Engineer: Which surface of the target, a transcription regulator from an unclassified Geomicrobium, does this nanobody cover?

The target sequence is MDQRYGRLTRQELLREVTTLTERARKAEQKGMLSEFEVYERKKTIAQSYLLDRKQYEPGKRYEIQGEDQGSLLISYMNGVFAWGYRDGETDLTAIPISLLKRHAT

The starting nanobody is QVQLVESGGGLVQAGGSLRLSCAASGITYPIFSMGWYRQAPGKERELVAGIRWTDGRTYYADSVKGRFTISRDNAKNTVYLQMNSLKPEDTAVYYCAALAYDSGGLRYWGQGTQVTVSS

Computed backbone of the complex, before any changes:
Amino acid sequence: MDQRYGRLTRQELLREVTTLTERARKAEQKGMLSEFEVYERKKTIAQSYLLDRKQYEPGKRYEIQGEDQGSLLISYMNGVFAWGYRDGETDLTAIPISLLKRHAT
Amino acid sequence: QVQLVESGGGLVQAGGSLRLSCAASGITYPIFSMGWYRQAPGKERELVAGIRWTDGRTYYADSVKGRFTISRDNAKNTVYLQMNSLKPEDTAVYYCAALAYDSGGLRYWGQGTQVTVSS
Repeated sequence: MDQRYGRLTRQELLREVTTLTERARKAEQKGMLSEFEVYERKKTIAQSYLLDRKQYEPGKRYEIQGEDQGSLLISYMNGVFAWGYRDGETDLTAIPISLLKRHAT
Repeated sequence: QVQLVESGGGLVQAGGSLRLSCAASGITYPIFSMGWYRQAPGKERELVAGIRWTDGRTYYADSVKGRFTISRDNAKNTVYLQMNSLKPEDTAVYYCAALAYDSGGLRYWGQGTQVTVSS
């Protein structure tokens, strides 16, 4: 359950990320793509809980991890999700903070 | 309310092609991935192709590699499956699926579209 990550210690979260990484790798190697997706999604959420949510500030712009993914202008935070607008878009969307680069641009 | 709407299924002769489309609406959390599953009678539903939403990486079941291509339109939360060199064993109901970053981690499913490949 993703919400339980908020109750884990940092060491427990790091262990969880390690476990999910291993499970995702094994699932992909075995062609178990549905499980691979589930583990990768959970890993992204767990990684967000390891970060300091206060470093992601409304009104500031953060690049999204990955090639040519643009940036997010944050409107507000809800837990480990930054809600805002991607470059050139008018629809509000949410990005887990582990997918954002740490420093505002 | 979340809705996934598929289109493009039908009857086709072996060696032919079909293109499936799926549009997602009502998802309030960002999408982690979208993809296509299929289920033939008496078989378990299997993931055929998926695309990770943040970086566009694709992945395919071995049985369709080189024949099927998944693509997306980020702005419209829409995914496409180009199915070439179709074989009778590709006959199945094809379901669009989305996996979002919501707290439940559940997949959202479309109603399915029938693909029938005749020899």

Analyst: It covers a helical face carrying the target's Glu37, Glu40 and Arg41, and adjoining strands with Phe81 and Ala94. Numbering runs sequentially along each chain, with no antibody scheme. The structures are models, so every effect on binding is a prediction rather than a measurement.

Engineer: Is the nanobody a worse binder after T54S, in CDR2?

Analyst: No, it is predicted to bind better, and this variant becomes the baseline. Thr54 rests against the target's Leu99, whereas Ser54 makes a backbone hydrogen bond to the target's Arg86. Dropping the methyl group may let the loop settle differently.

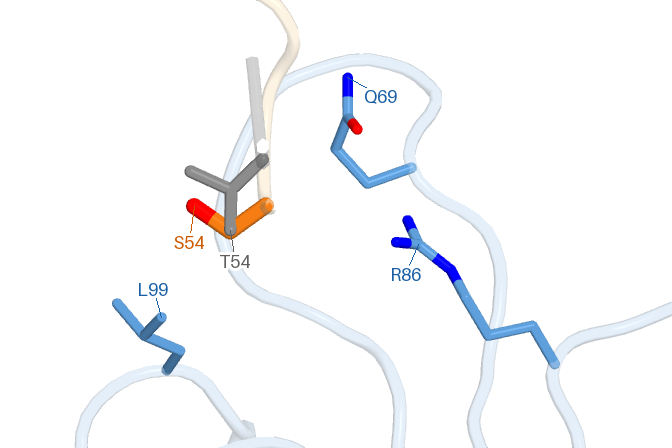
T54S near the target's Gln69, Arg86 and Leu99, with the old side chain gray, the new one orange and target residues blue. Throughout, dashed lines are the polar contacts of just the one model drawn; the discussion ignores those that don't recur across predictions.

Engineer: Could F32M in CDR1 with Y59V in CDR2 give a tighter hold?

Analyst: No, the predicted hold is far looser, with no reliable pose. In the baseline, Phe32 lies against the target's Glu37, Glu40 and Arg41, while Tyr59 covers its Phe36 and hydrogen-bonds to Glu37. Losing both rings probably strips away much of the fit, though neither mutation can be blamed individually.

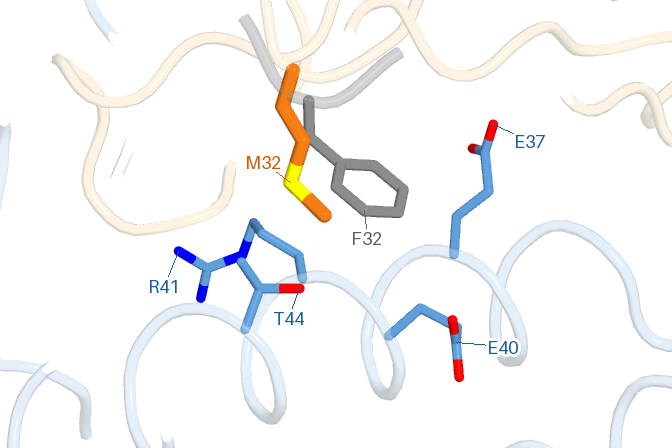
F32M, laid onto the earlier design's pose, with the target's Glu37, Glu40, Arg41 and Thr44.

Engineer: Does Y101F, in CDR3, bring about stronger binding?

Analyst: No, modeled binding matches the baseline, which stays. Both rings nestle among the target's Arg41, Thr44, Ile45, Phe81 and Pro96, and phenylalanine also reaches its Leu99. The hydroxyl appears dispensable in this largely nonpolar patch.

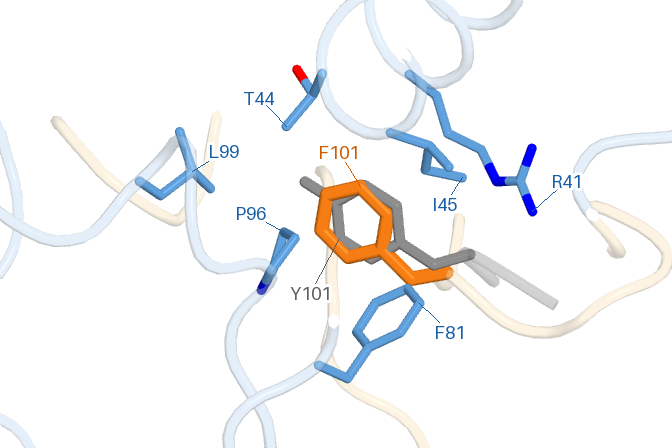
Y101F with the target's Arg41, Thr44, Ile45, Phe81, Pro96 and Leu99.

Engineer: Gain, loss or no change from R57Y in CDR2 plus S103P in CDR3?

Analyst: A predicted gain, and both mutations join the baseline. Arg57 has no lasting contact, but Tyr57 hydrogen-bonds to the target's Glu28 and leans on it and Phe36. Ser103 only grazes the target, and Pro103 makes no stable contact. The tyrosine offers a visible explanation, but proline could help by stiffening its loop, so the credit is unresolved.

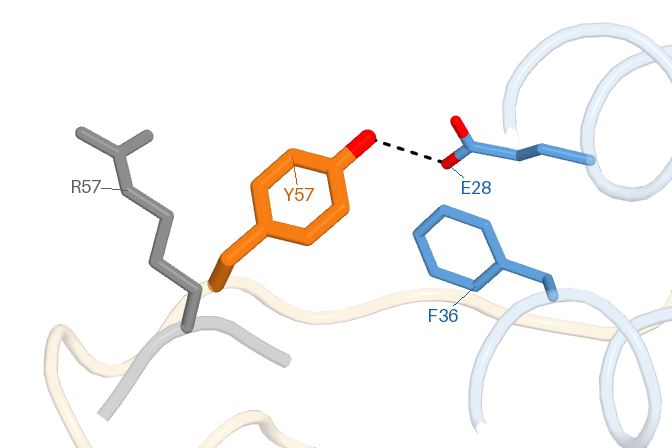
R57Y beside the target's Glu28 and Phe36.

Engineer: Is binding diminished with L99Q and D102F, both in CDR3?

Analyst: Yes, greatly diminished in the prediction. The binder's Leu99 sits against the target's Glu37 and Arg41, and Gln99 hydrogen-bonds to both. Phe102 touches the target's Phe81 but lacks the backbone bond from Asp102 to Arg41. The binder's Ala100 also loses its bond to Arg41, and framework Tyr37 leaves the target's Ser34. The new contacts apparently cannot repay those losses.

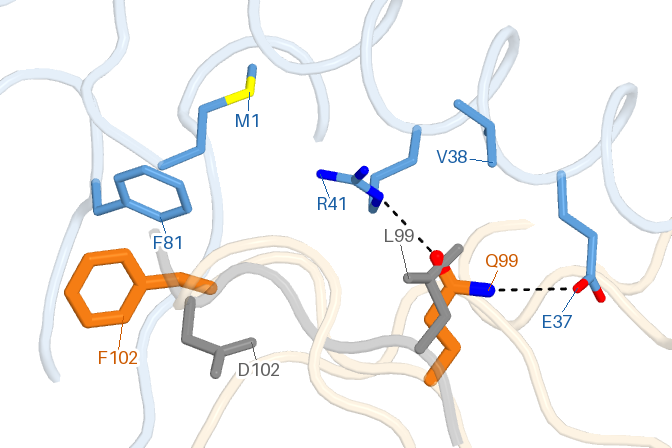
L99Q and D102F with the target's Met1, Glu37, Val38, Arg41 and Phe81.

Engineer: Does Y59K make it a worse binder than the baseline?

Analyst: Yes, it is expected to bind worse. Lys59 forms a salt bridge with the target's Glu28 and still touches Leu33 and Phe36, but gives up the tyrosine's packing and hydrogen bond at Glu37. A flexible charged chain seems a poor substitute for that ring.

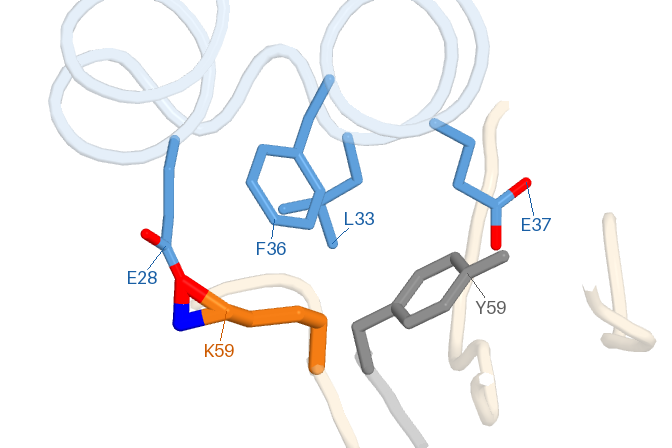
Y59K among the target's Glu28, Leu33, Phe36 and Glu37.

Engineer: Could Y57P together with L99I tighten the hold?

Analyst: No, the computed hold stays similar, so the baseline stands. Pro57 loses the tyrosine's contacts with the target's Glu28 and Phe36, and Ile99 keeps Glu37 but not Arg41. The binder's Pro30 meanwhile meets the target's Trp83. Effects may cancel, but Tyr57 does not look indispensable.

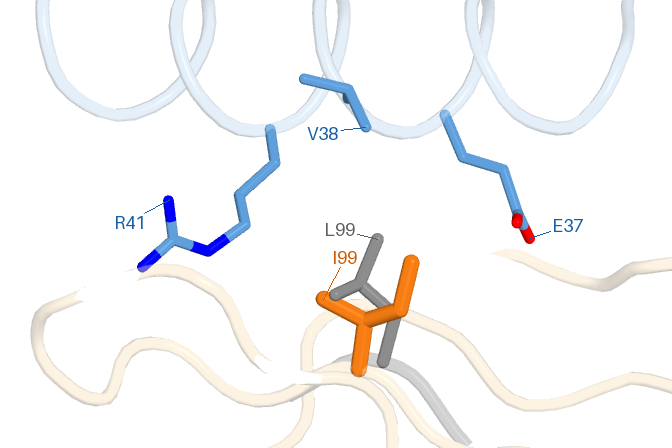
L99I next to the target's Glu37, Val38 and Arg41.

Engineer: Does S33D in CDR1, combined with Y101F, strengthen binding?

Analyst: No, predicted binding weakens sharply. Ser33 hydrogen-bonds to the target's Glu37, whereas Asp33 puts a negative charge beside it. The binder's Arg52 switches its salt bridge from the target's Glu40 to Glu37, and Tyr57 lets go of Glu28. Phe101 keeps the ring's contacts and is neutral alone on an earlier baseline, so repulsion from Asp33 is the likely cause.

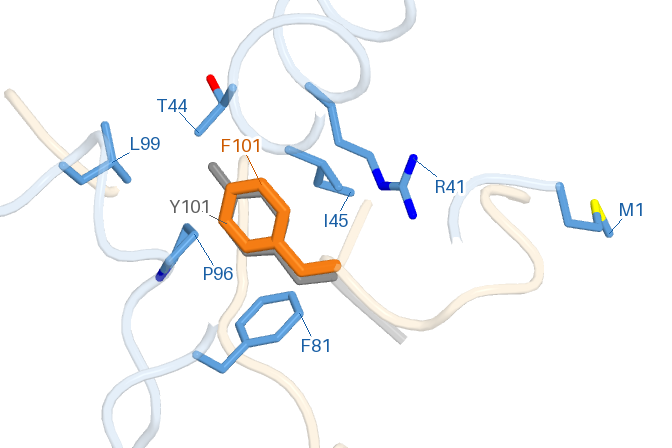
Y101F with the target's Met1, Arg41, Thr44, Ile45, Phe81, Pro96 and Leu99.

Engineer: Is Y29T, in CDR1, a gain, a loss or no change?

Analyst: A predicted loss. Tyr29 lies against the target's Trp83, while Thr29 instead hydrogen-bonds to its Thr93 through backbone and side chain. Aromatic packing seems worth more here than those polar links.

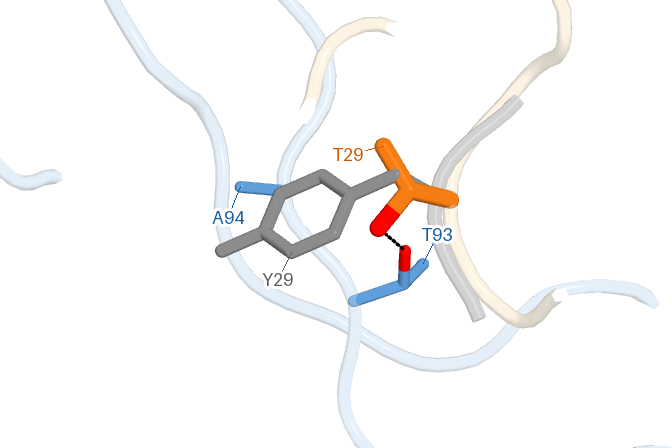
Y29T near the target's Thr93 and Ala94, with the old binder laid onto the new pose.

Engineer: Is binding diminished in the Y101Q variant?

Analyst: Yes, the model has it diminished. Of the target residues surrounding the tyrosine, Gln101 keeps only Pro96, and the neighboring Ala100 loses its backbone bond to the target's Arg41. Since phenylalanine serves here and glutamine falls short, the ring is probably what counts.

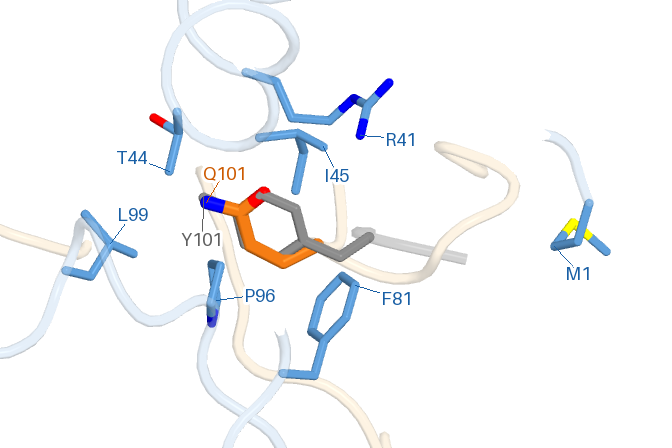
Y101Q with the target's Met1, Arg41, Thr44, Ile45, Phe81, Pro96 and Leu99.

Engineer: Is the nanobody a worse binder after L99D?

Analyst: Yes, it is predicted to bind far worse, and no dependable pose emerges. Aspartate removes the leucine's packing against the target's Glu37 and Arg41 and would bring like charge close to Glu37. With isoleucine tolerated and glutamine faring badly, albeit both in pairs, this position appears to want a hydrophobic side chain.

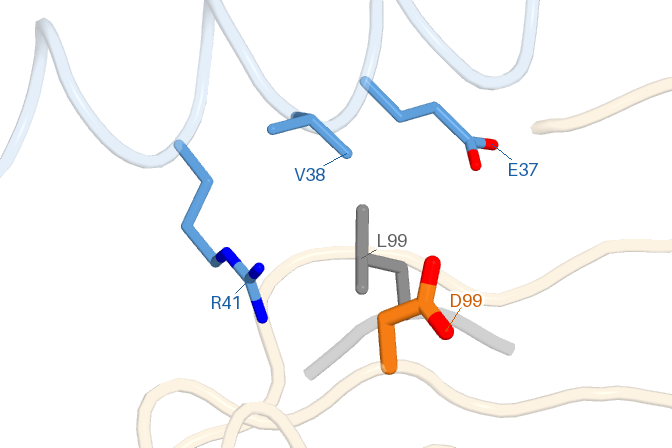
L99D beside the target's Glu37, Val38 and Arg41.

Engineer: Could T28D and S33N, both in CDR1, give a tighter hold?

Analyst: No, a looser one is predicted. Asp28, like the threonine, only brushes the target's Trp83, and Asn33 preserves the hydrogen bond to its Glu37. Elsewhere the binder's Tyr57 stops packing against the target's Glu28, and Arg107 loses a bond to Ser34. The larger asparagine might nudge the interface, but the pair cannot be separated.

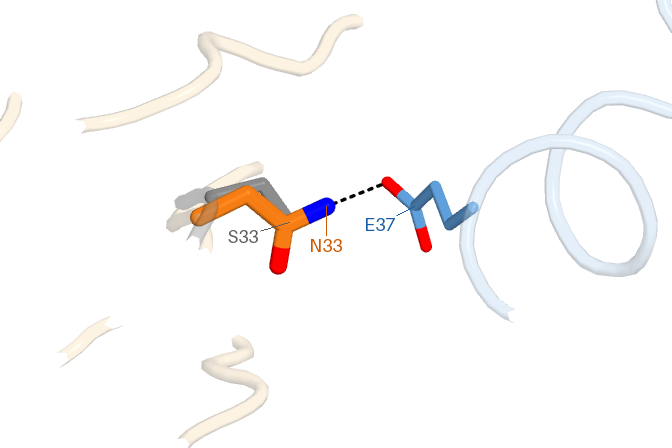
S33N facing the target's Glu37.

Engineer: Does R52K, in CDR2, bring about stronger binding?

Analyst: No, modeled binding weakens. Lysine retains the salt bridge to the target's Glu40, and only the packing of framework Tyr37 against the target's Ser34 disappears. The contacts explain little, though arginine's broad, flat head may pair better with the carboxylate.

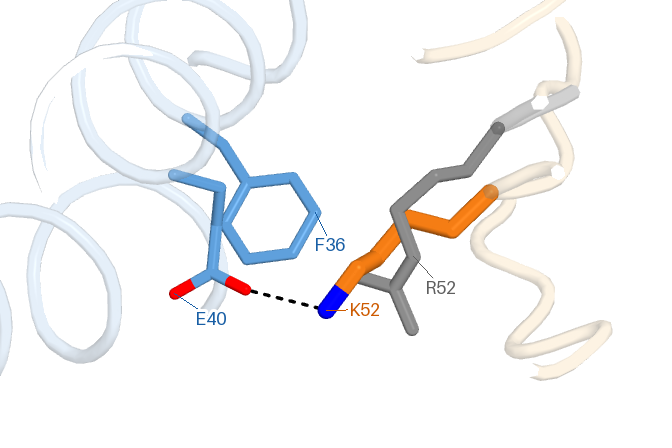
R52K with the target's Phe36 and Glu40.

Engineer: Gain, loss or no change from P30Q, in CDR1?

Analyst: A large predicted gain, making this the baseline. Pro30 simply rests on the target's Ala94. Gln30 pairs backbone to backbone with Ala94, hydrogen-bonds to the target's Gln69 and Arg86, and lies against Ile95. The binder's Thr28 also pairs with the Ala94 backbone and meets Trp83, while Trp53 gains a backbone bond to Gln69. Proline lacks a backbone NH, so replacing it plausibly lets CDR1 dock along the strand's edge.

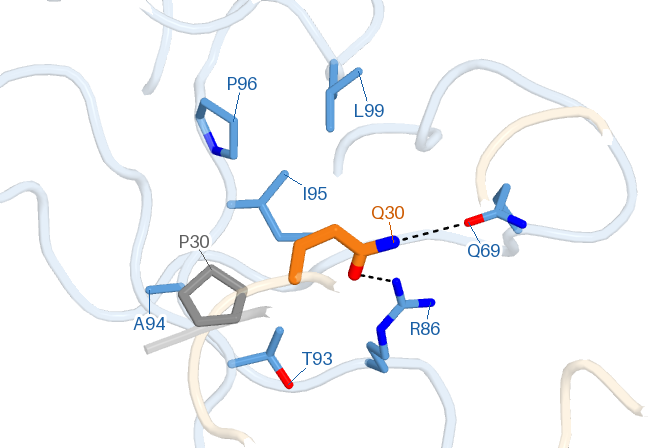
P30Q with the target's Gln69, Arg86, Thr93, Ala94, Ile95, Pro96 and Leu99.

Engineer: Is binding diminished by R107K, in CDR3?

Analyst: No, it is computed to be about the same, and the baseline keeps arginine. Lysine maintains the salt bridge to the target's Glu37 but drops the hydrogen bond to the backbone of its Ser34. Positive charge seems sufficient here.

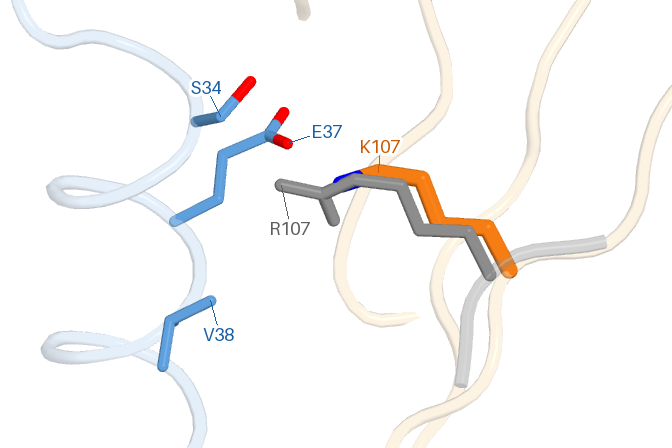
R107K near the target's Ser34, Glu37 and Val38.

Engineer: Is it a worse binder after S54V?

Analyst: No, it is expected to bind about the same, so serine stays. In this baseline Ser54 pairs backbone to backbone with the target's Glu67, as does valine. Val54 adds a backbone bond to the target's Gln69, while the binder's Gln30 loses its own bond there. Valine is shaped like the original threonine, so small size is no general rule at this position.

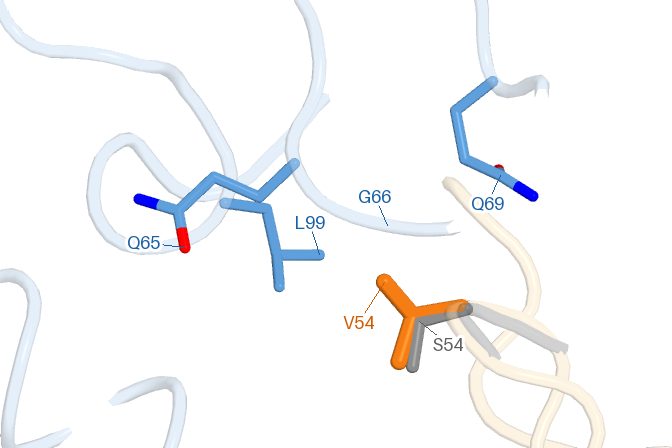
S54V with the target's Gln65, Gly66, Gln69 and Leu99.

Engineer: Could Y29W with P103Q tighten the hold?

Analyst: No, the predicted hold is similar, and neither is kept. Trp29 covers the target's Phe81, Trp83 and Ala94 just as Tyr29 now does, and Gln103, like the proline, hardly reaches the target. A larger ring appears to fit without finding anything extra.

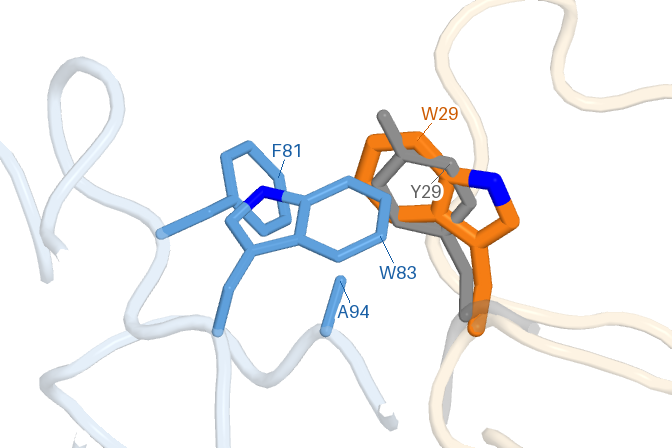
Y29W against the target's Phe81, Trp83 and Ala94.

Engineer: Does S54E produce stronger binding than the baseline?

Analyst: No, the prediction matches the baseline, which is retained. Glu54 keeps the backbone pairing with the target's Glu67. A main-chain contact would explain why serine, valine and glutamate are interchangeable in this setting.

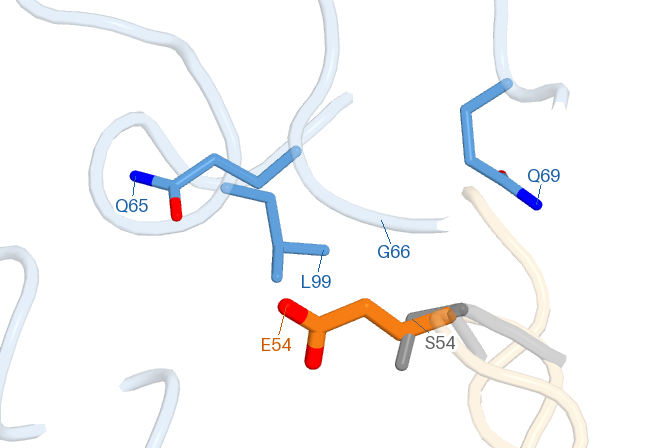
S54E with the target's Gln65, Gly66, Gln69 and Leu99.

Engineer: And W53K, in CDR2: gain, loss or no change?

Analyst: No predicted change, so tryptophan stays. Lys53 keeps the backbone bond to the target's Gln69, though its charge sits near the target's Arg86. The binder's Gln30 loses its bond to Gln69, and framework Asn74 its bond to the target's Asp68 backbone. The contacts do not explain why these drawbacks cost so little.

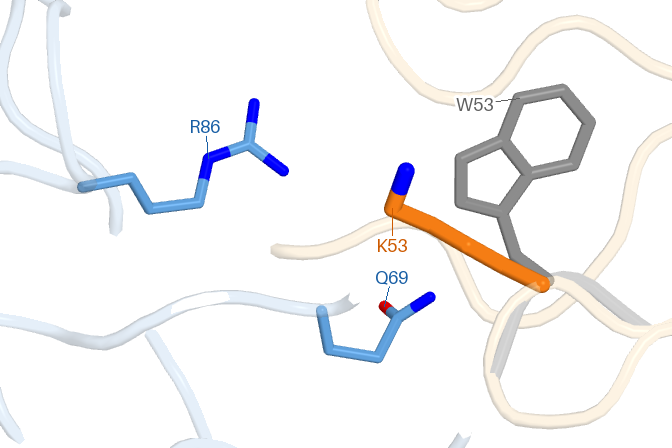
W53K near the target's Gln69 and Arg86.

Engineer: Which design comes out best overall?

Analyst: The one carrying T54S, R57Y, S103P and P30Q, which is predicted to bind far better than the start, with a confidently modeled interface.

Its sequence is QVQLVESGGGLVQAGGSLRLSCAASGITYQIFSMGWYRQAPGKERELVAGIRWSDGYTYYADSVKGRFTISRDNAKNTVYLQMNSLKPEDTAVYYCAALAYDPGGLRYWGQGTQVTVSS

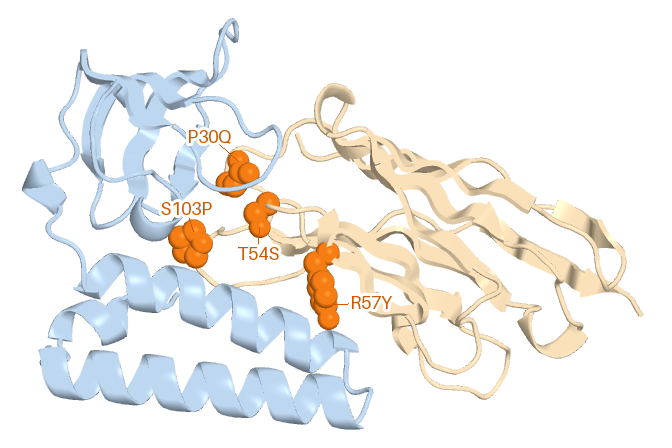
The whole final complex, with the target pale blue, the binder pale orange and side chains that differ from the start as orange spheres.

Engineer: So what does this target want from a binder?

Analyst: Along the strands, the predictions favor glutamine over proline at binder position 30, with CDR1 pairing to the backbone of the target's Ala94. They favor aromatic rings at 29, against the target's Trp83, and at 101, in the patch around its Ile45, Phe81 and Pro96.

On the helical face, they favor Tyr59, a hydrophobic residue at 99 and a small, neutral Ser33 around the target's Glu37, with either arginine or lysine at 107. Position 52 prefers arginine to lysine opposite the target's Glu40. Phe32 is worth keeping, although it changes only alongside Tyr59. With Gln30 in place, positions 53 and 54 bond through the backbone and tolerate varied side chains, while 57 and 103 also seem permissive.

The predictions argue against placing acidic side chains next to the target's Glu37, and against trading well-packed rings for polar residues, even when the trade brings a new hydrogen bond or salt bridge.